How does a small protein grip a surface that mixes aromatic rings with charges of both signs? That is the problem posed by this site on a WD40 repeat protein from Flavobacteriaceae. Rings favor close nonpolar contact, while charged groups need partners or water.

Target: MYKQLLFISIITLNSLFVSSQNEVKPTNAFDFLSKYQNVRDISISKNHNEVYFTIQSNDEQVSKIAFVTKKNKKWSKPKLVSFSSAHRDIEPFLSGDGLRLYFSSNRPLHDSISKSKDYDIWYVERKSIKDNWSKAINIGAPINSEKDEFYPSVSINKNVYFTVENSKTIGKEDIFVSKWQDNTYSEPENLGTNVNSDGYEFNAFISPNEDFLIYSCYKRDDGFGSGDLYISYRNESGNWEKAKNLGNEINSPALDYCPFYDSQNKMLYFTSKKNIKSSNVLFNTIEEFEEEITKTENGNSRIYKYNIQL

Starting binder: MEYEYAISRDELGNPVYEVFEVGKGLLGADNEFPDLYDFFEDELKKKVEESGDPDLEEEMEEALRRLLTLQRV

A model of the two together, with the target as the first chain:
């Protein structure tokens, strides 16, 4: 028992120590997320004092947006957002000035309706970072339609990037942009064949200055699994370049999605369903068994970080 | 064409992706999502071909989209 416990503890500690010293692998994003079995999509304020994310039930049938705030260098306990609904609320995106939070939800348009609808993009707004959020506001047409609209990401110029499948897609789900012009949103435009393909493209993060896009792709020849993170750069002519797979240090055989990039700290955040399959059904100690059943890489969605200059 | 989707766990705790045909039961299951997707796509293509109904093509694409979104919605 002591030899096996010490050996396992040494191997576990050495594995964790090697992982913590080797920054070429993604690590868990924040300690305050560790108590949740299923968490996804993250948005971090520019001053790093607010973090928004989605918590899900294990069957993923219930999804709610939560947040933490930093005070005196310490994170608060997580709280539900004030505009939480009885429906699925997911994919928060905080604007660069911190005065709008966009999200996707299948809540009905009117409070009198109890049945969920298709997913639309919604937002809340506040006059200052100290103020409370407004009631939720549907962003409306032409962004929203009878189709599902997912994963809003918004540039400094207020251009909204999002995922939808409609008559203008090149195959299946694609990334679209609606531009803010003359105090209105333009008809959504498909980003074209360097970004979109015959397969699936979803969950795009747009850099604040619209010089690169990070998003998930499935059914590409160079993919590793059920969805991988790709990057496309915008060239000097303003055109999107052919997207590149971010590689197998970031991507896994499972679903890798919901990216967010923090340029100040050169940190990519993303969600993954990666799973380290159990290969050993014999446990010699209760501690070994407890470590196995509490492992984070178990096929549930979790949020990882990876240091990279994009 | 009406399908239900689920994620269950095997006896070792690994995720199992599942497709059910409403009224008929389990159509397919796999630990590897891409393998289930390819299996389901092939089954749907057979149904569209056997029917000769072009309206089923759109239903096939929607069924595949719903399977894909099982992992993220």
């Amino acid at each position: 028992m002591y030899k096996q416990l010490l050996f396992i503890s040494i191997i576990t500690l050495n594995s964790l120590f090697v992982s913590s010293q080797n920054e070429v692998k993604p690590t868990n994003a924040f300690d305050f997320l560790s108590k949740y079995q299923n968490v996804r999509d993250i948005s971090i304020s520019k001053n790093h004092n607010e973090v928004y994310f989605t918590i899900q039930s294990n069957d993923e049938q219930v999804s709610k947006i939560a947040f933490v705030t930093k005070k005196n260098k310490k994170w608060s306990k997580p709280k539900l957002v004030s505009f939480s609904s009885a429906h699925r609320d997911i994919e928060p995106f905080l604007s660069g000035d911190g005065l709008r939070l966009y999200f996707s939800s299948n809540r009905p348009l009117h409070d009198s309706i109890s049945k969920s609808k298709d997913y639309d993009i919604w937002y809340v707004e506040r006059k200052s970072i100290k103020d409370n959020w407004s009631k939720a506001i549907n962003i409306g047409a032409p962004i929203n339609s009878e189709k599902d609209e997912f994963y809003p990401s918004v540039s400094i110029n207020k251009n909204v990037y999002f995922t939808v499948e409609n008559s203008k897609t090149i195959g299946k789900e694609d990334i679209f942009v609606s531009k803010w012009q003359d105090n209105t949103y333009s008809e959504p435009e498909n980003l074209g064949t360097n970004v979109n393909s015959d397969g699936y493209e979803f969950n795009a993060f747009i850099s604040p200055n619209e010089d690169f896009l990070i998003y998930s792709c499935y059914k590409r020849d160079d993919g590793f699994g059920s969805g991988d993170l790709y990057i496309s750069y915008r060239n000097e002519s303003g055109n999107w370049e052919k997207a590149k797979n971010l590689g197998n240090e970031i991507n896994s055989p499972a679903l890798d999605y919901c990216p967010f990039y923090d340029s100040q700290n050169k940190m990519l955040y993303f969600t993954s369903k990666k799973n380290i399959k159990s290969s050993n059904v014999l446990f010699n100690t209760i501690e070994e068994f407890e470590e196995e059943i509490t492992k984070t890489e178990n096929g549930n969605s979790r949020i990882y970080k990876y240091n990279i200059q994009l | 064409m009406e399908y239900e989707y689920a994620i269950s766990r095997d006896e070792l705790g690994n995720p199992v992706y599942e497709v059910f045909e409403v009224g008929k039961g389990l159509l397919g299951a796999d630990n590897e999502f891409p393998d289930l997707y390819d299996f389901f796509e092939d089954e749907l293509k057979k149904k569209v071909e056997e029917s000769g109904d072009p309206d089923l093509e759109e239903e096939m694409e929607e069924a595949l989209r719903r399977l894909l979104t099982l992992q993220r919605v």

The binder, a 73-residue miniprotein, meets the site with two helices and neighboring strands and loops. All structures and outcomes here are predictions, untested by experiment. Each mutant is built on and compared with the reference, the best design so far. Edits always name binder positions.

## Mutant 1: P34T

Q: Binder Pro34, in the first helix, rests against target Ser226. What does P34T do?

A: The edit is computed to be favorable and enters the reference. Threonine keeps that contact and adds target Tyr218, probably fitting this spot more closely.

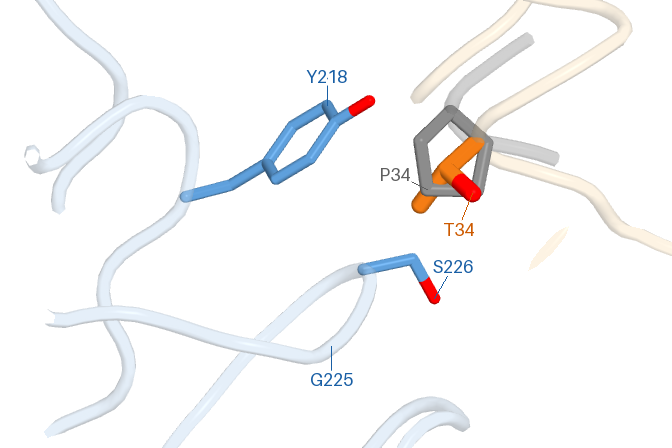
P34T near target Tyr218 and Ser226, with the old side chain gray, the new one orange and target residues blue. Dashes in these pictures mark polar contacts in a single prediction; a bond that most other predictions lack is treated as absent in the text.

## Mutant 2: G13V and R72A

Q: Binder Gly13, in the second strand, grazes target Asn298. Arg72, in the second helix, pairs with target Glu173, lies against Phe202 and Tyr257, and hydrogen-bonds through its backbone to Arg40. What follows from G13V with R72A?

A: The mutant is far less likely to bind, by the model, and has no reliable placement. Alanine probably leaves the target's rings uncovered, though Val13 may share the blame.

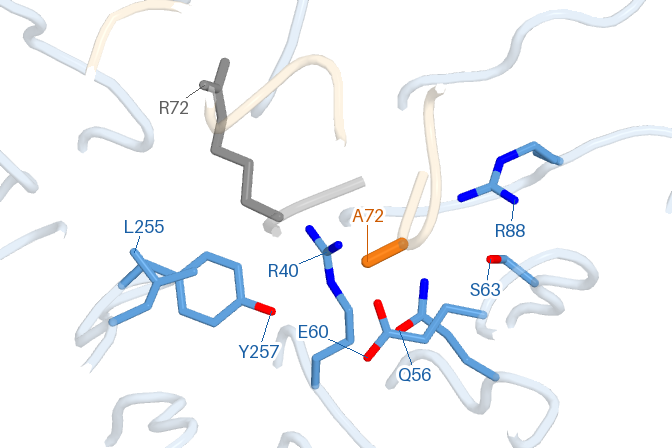
R72A laid onto the reference pose, near target Arg40, Leu255 and Tyr257.

## Mutant 3: F33L and V73L

Q: Binder Phe33, in the first helix, touches target Ser226. The terminal Val73 sits against target Tyr119 and Phe150, its backbone bonded to Gln56 and Arg88. Can both become leucine?

A: The pair is computed to be strongly unfavorable, leaving the complex uncertain. Both positions stay hydrophobic, so shape may matter at either.

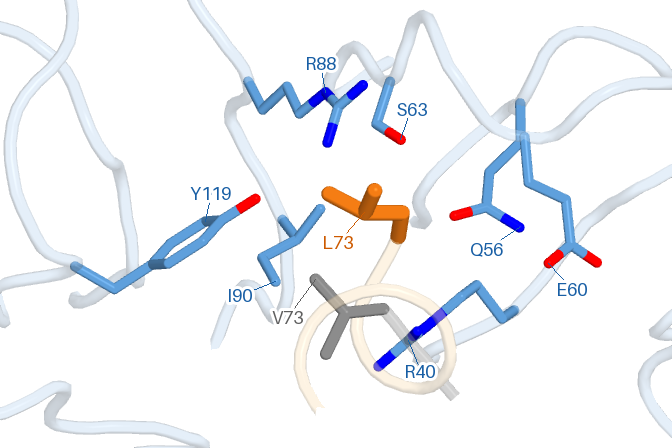
V73L near target Gln56, Arg88 and Tyr119.

## Mutant 4: Q71Y

Q: Binder Gln71, in the second helix, hydrogen-bonds to target Ser226, touches Leu255 and bonds through its backbone to Lys273. How does tyrosine compare?

A: By the model, this mutant is less likely to bind. The binder shifts, leaving Tyr71 skimming target Gln61 and Arg88. Contacts form elsewhere, but the first helix loses target Ser226. The ring probably cannot reproduce glutamine's hydrogen bonds.

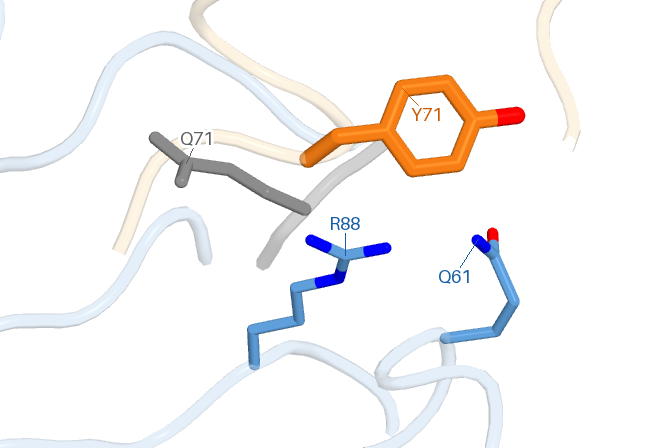
Q71Y near target Gln61 and Arg88, with the old binder laid onto the new pose.

## Mutant 5: R9G and Q71Y

Q: Binder Arg9, in the first strand, hydrogen-bonds to target Asn300 and the Asn298 backbone. What if R9G accompanies Q71Y, which replaces the partner of target Ser226?

A: The combination is computed to be very unfavorable, with no dependable pose. It falls further than Q71Y alone, suggesting that glycine costs useful contacts or loosens the strand.

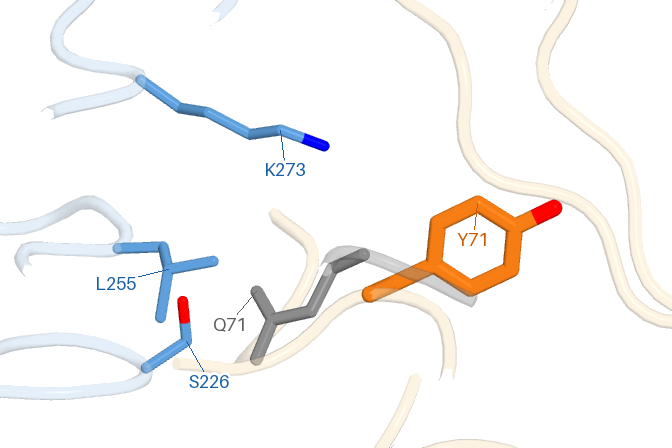
Q71Y laid onto the reference pose, beside target Ser226, Leu255 and Lys273.

## Mutant 6: R72I

Q: Binder Arg72 reaches target Glu173, Phe202 and Tyr257. What happens with isoleucine?

A: Binding becomes far less likely, by the model, which cannot settle on a pose. Hydrophobicity alone seems insufficient: this short, branched side chain may lack the reach to cover the rings.

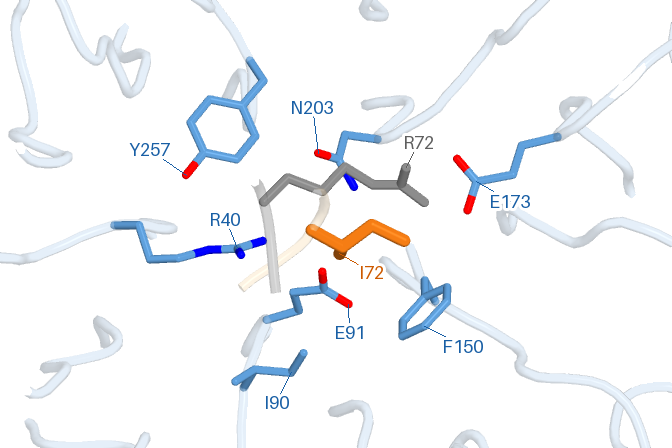
R72I among target Phe150, Glu173 and Tyr257.

## Mutant 7: R65Q

Q: In the reference, binder Arg65 on the second helix leans against target Glu165 and Tyr200. What does R65Q bring?

A: It is computed to be unfavorable. Glutamine touches target Glu165 and Glu173 but leaves Tyr200. Losing length and positive charge beside these acids plausibly accounts for the cost.

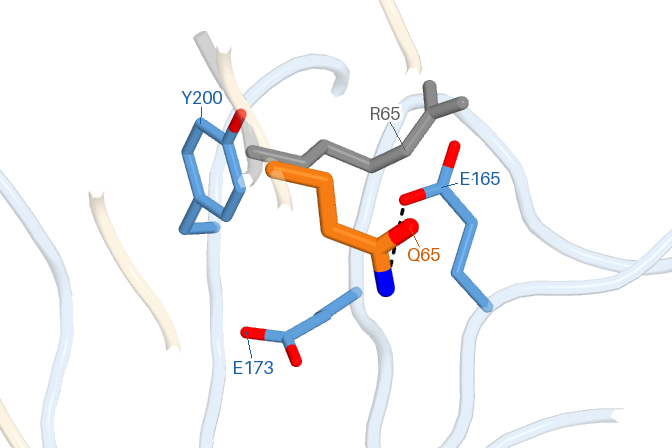
R65Q beside target Glu165, Glu173 and Tyr200.

## Mutant 8: R65H and L70P

Q: Binder Arg65 contacts target Glu165 and Tyr200, while Leu70, in the same helix, brushes target Glu60. How do R65H and L70P fare together?

A: The mutant is much less likely to bind, by the model, and its position is unresolved. Proline may disrupt the helix, and histidine is shorter and mostly neutral. Their effects cannot be separated.

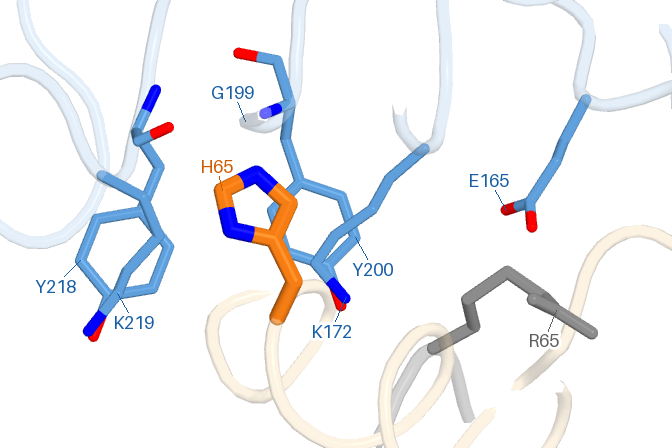
R65H laid onto the reference pose, near target Glu165, Lys172 and Tyr200.

## Mutant 9: T34Q

Q: Binder Thr34 nestles against target Tyr218 and Ser226. What about glutamine?

A: T34Q is computed to be unfavorable. Gln34 gains a hydrogen bond to target Tyr218 but leaves Ser226, and binder Arg65 loses target Glu165. A compact side chain touching both neighbors appears preferable.

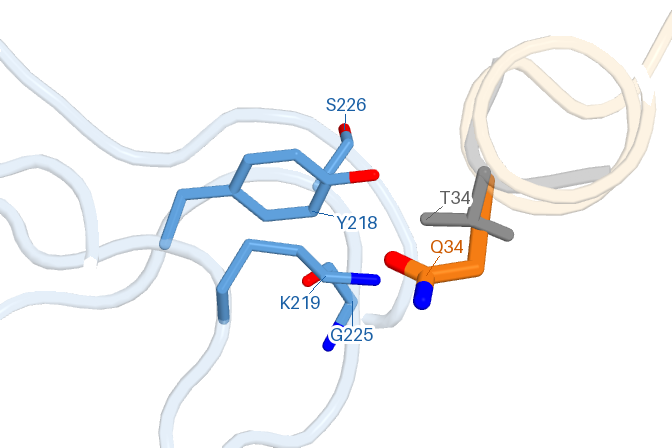
T34Q near target Tyr218 and Ser226.

## Mutant 10: L68F and R72Y

Q: Binder Leu68, in the second helix, lies on target Tyr200 and Tyr218. Arg72 meets target Glu173, Phe202 and Tyr257. What do L68F and R72Y do?

A: This mutant is far more likely to bind, by the model, and becomes the reference. Phe68 adds target Phe202 to leucine's contacts. Tyr72 gives up the salt bridge but keeps both rings and adds target Phe150. Broader aromatic packing probably helps, although neither edit is isolated and hydrogen bonds also appear elsewhere.

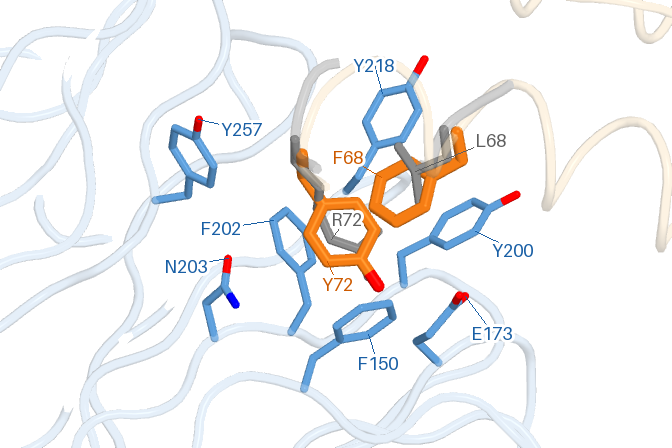
L68F and R72Y among target Phe150, Tyr200, Phe202, Tyr218 and Tyr257.

## Mutant 11: F33I and V73I

Q: Binder Phe33 meets target Ser226, and Val73 meets target Tyr119 and Phe150. How does isoleucine do at both?

A: The computed effect is unfavorable. Ile33 hardly reaches target Ser226, Ile73 trades packing against target Tyr119 for Asp148, and binder Tyr37 loses target Tyr218. Either edit could disturb the fit.

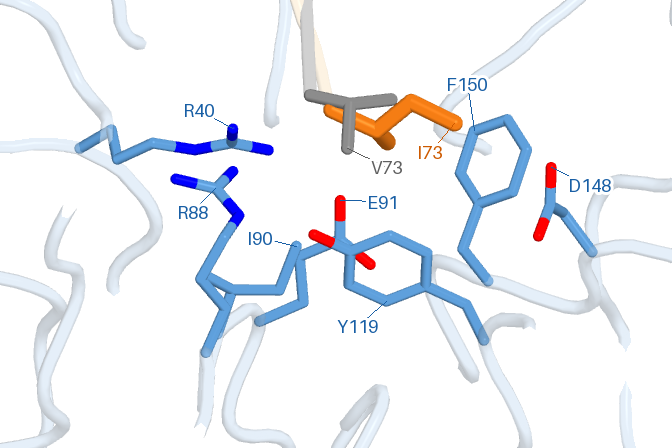
V73I near target Tyr119, Asp148 and Phe150.

## Mutant 12: E32Q and Q71G

Q: Binder Glu32, in a loop, forms a salt bridge with target Lys277, and Gln71 bonds to target Ser226. What comes of E32Q with Q71G?

A: Together they are computed to be highly unfavorable. Gln32 only grazes target Lys277, and Gly71 retains just the backbone bond to target Lys273. Both lost interactions may matter, and glycine also tends to weaken helices.

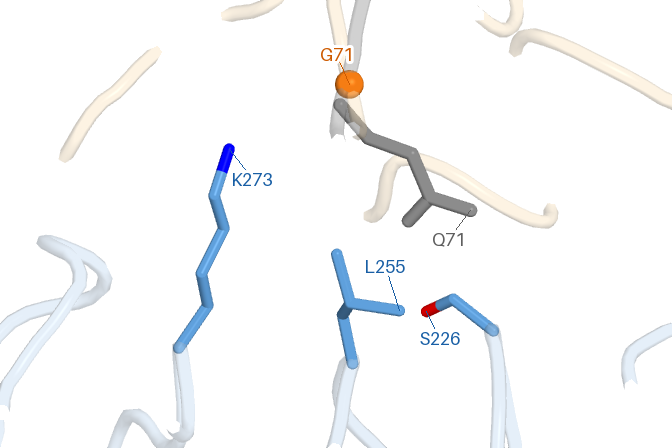
Q71G beside target Ser226, Leu255 and Lys273.

## Mutant 13: F68Q and T69E

Q: Binder Phe68 covers target Tyr200, Phe202 and Tyr218, while its neighbor Thr69 just reaches target Glu173. What is the effect of F68Q and T69E?

A: By the model, binding is far less likely, and no trustworthy pose emerges. Lost ring packing, repulsion from the target's acids, or both could be responsible.

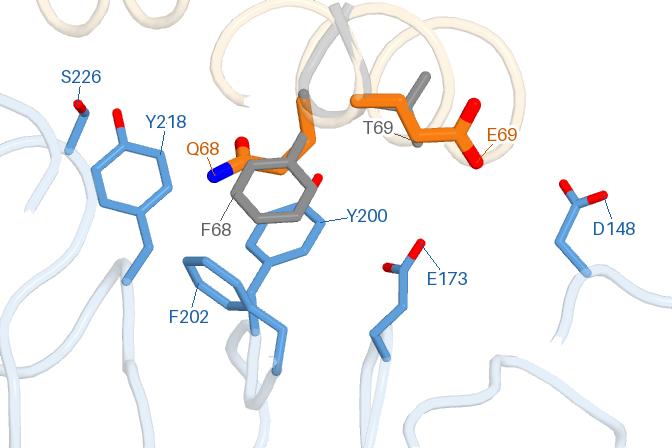
F68Q and T69E laid onto the reference pose, near target Glu173, Tyr200, Phe202 and Tyr218.

## Mutant 14: N31D

Q: Binder Asn31, in a loop, hydrogen-bonds to target Lys277. Does aspartate change anything?

A: N31D is computed to be roughly neutral and is not kept. A salt bridge to target Lys277 forms, perhaps offset by binder Asn14 losing its bond to target Lys295.

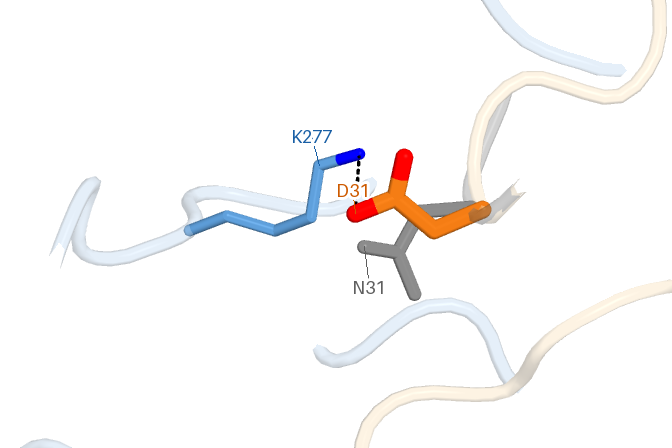
N31D beside target Lys277.

## Mutant 15: R65K and Q71L

Q: Binder Arg65 now pairs with target Glu165 and Glu173, while Gln71 bonds to target Ser226. How do R65K and Q71L perform?

A: The mutant is less likely to bind, by the model. Lysine keeps only the salt bridge to target Glu165. Leucine lies against target Leu255 and Lys273 but cannot hydrogen-bond to Ser226. Either loss may contribute.

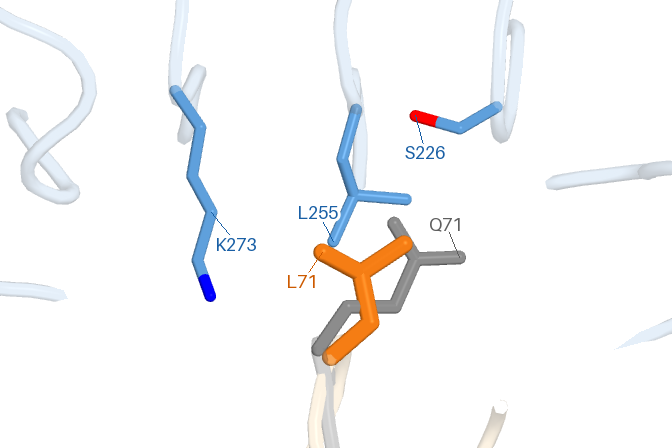
Q71L near target Ser226, Leu255 and Lys273.

## Mutant 16: R9K and T69R

Q: Binder Arg9 now hydrogen-bonds to target Asn58 and Asn300, and Thr69 sits at the fringe of target Glu173. What about R9K with T69R?

A: The pair is computed to be favorable and joins the reference. Lys9 loses those bonds but still touches target Asn58. Arg69 forms salt bridges with target Asp148 and Glu173 and lies against Phe150, while binder Tyr72 leaves Phe150 and bonds to Glu173. Charge matching at position 69 is a plausible cause, though untested alone.

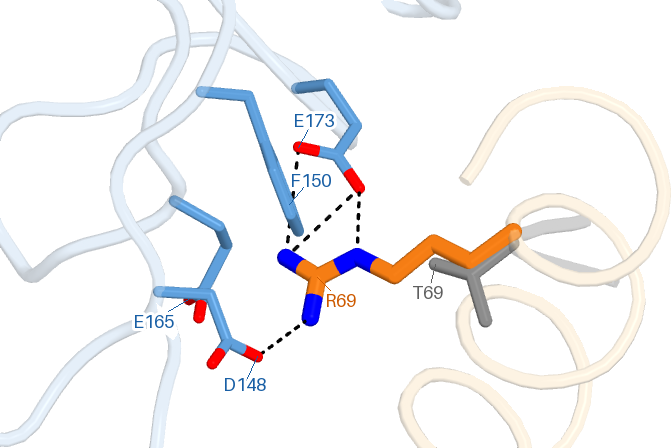
T69R among target Asp148, Phe150 and Glu173.

## What this target wants

The best design carries R9K, P34T, L68F, T69R and R72Y. By the model, it is far more likely to bind than the starting binder, and its interface is confidently predicted.

Final binder: MEYEYAISKDELGNPVYEVFEVGKGLLGADNEFTDLYDFFEDELKKKVEESGDPDLEEEMEEALRRLFRLQYV

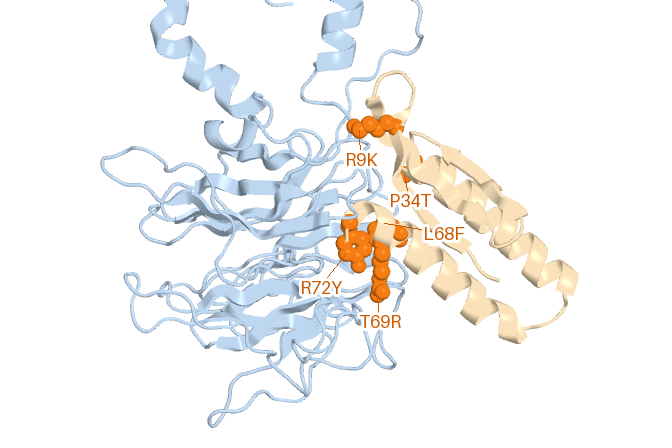
The final complex, with the target pale blue, the binder pale orange and changed side chains as orange spheres.

The predictions favor a second helix that matches both faces of the site's chemistry. Binder Phe68 and Tyr72 cover the target's aromatic patch around Phe202, while binder Arg65 and Arg69 meet the target's acidic Asp148, Glu165 and Glu173. Binder Gln71 supplies hydrogen bonds to target Ser226, and a compact Val73 fits against target Tyr119 and Phe150.

On the first helix, the predictions favor a small threonine at 34 and retaining Phe33. Binder Tyr37 and Asp38, never varied, contact target Tyr200 and Lys219 respectively.

They argue against short aliphatic residues at 72, replacing Gln71 and neutralizing position 65. With less certainty, since the edits came in pairs, they also disfavor acid at 69, a polar residue at 68, and proline or glycine in the second helix.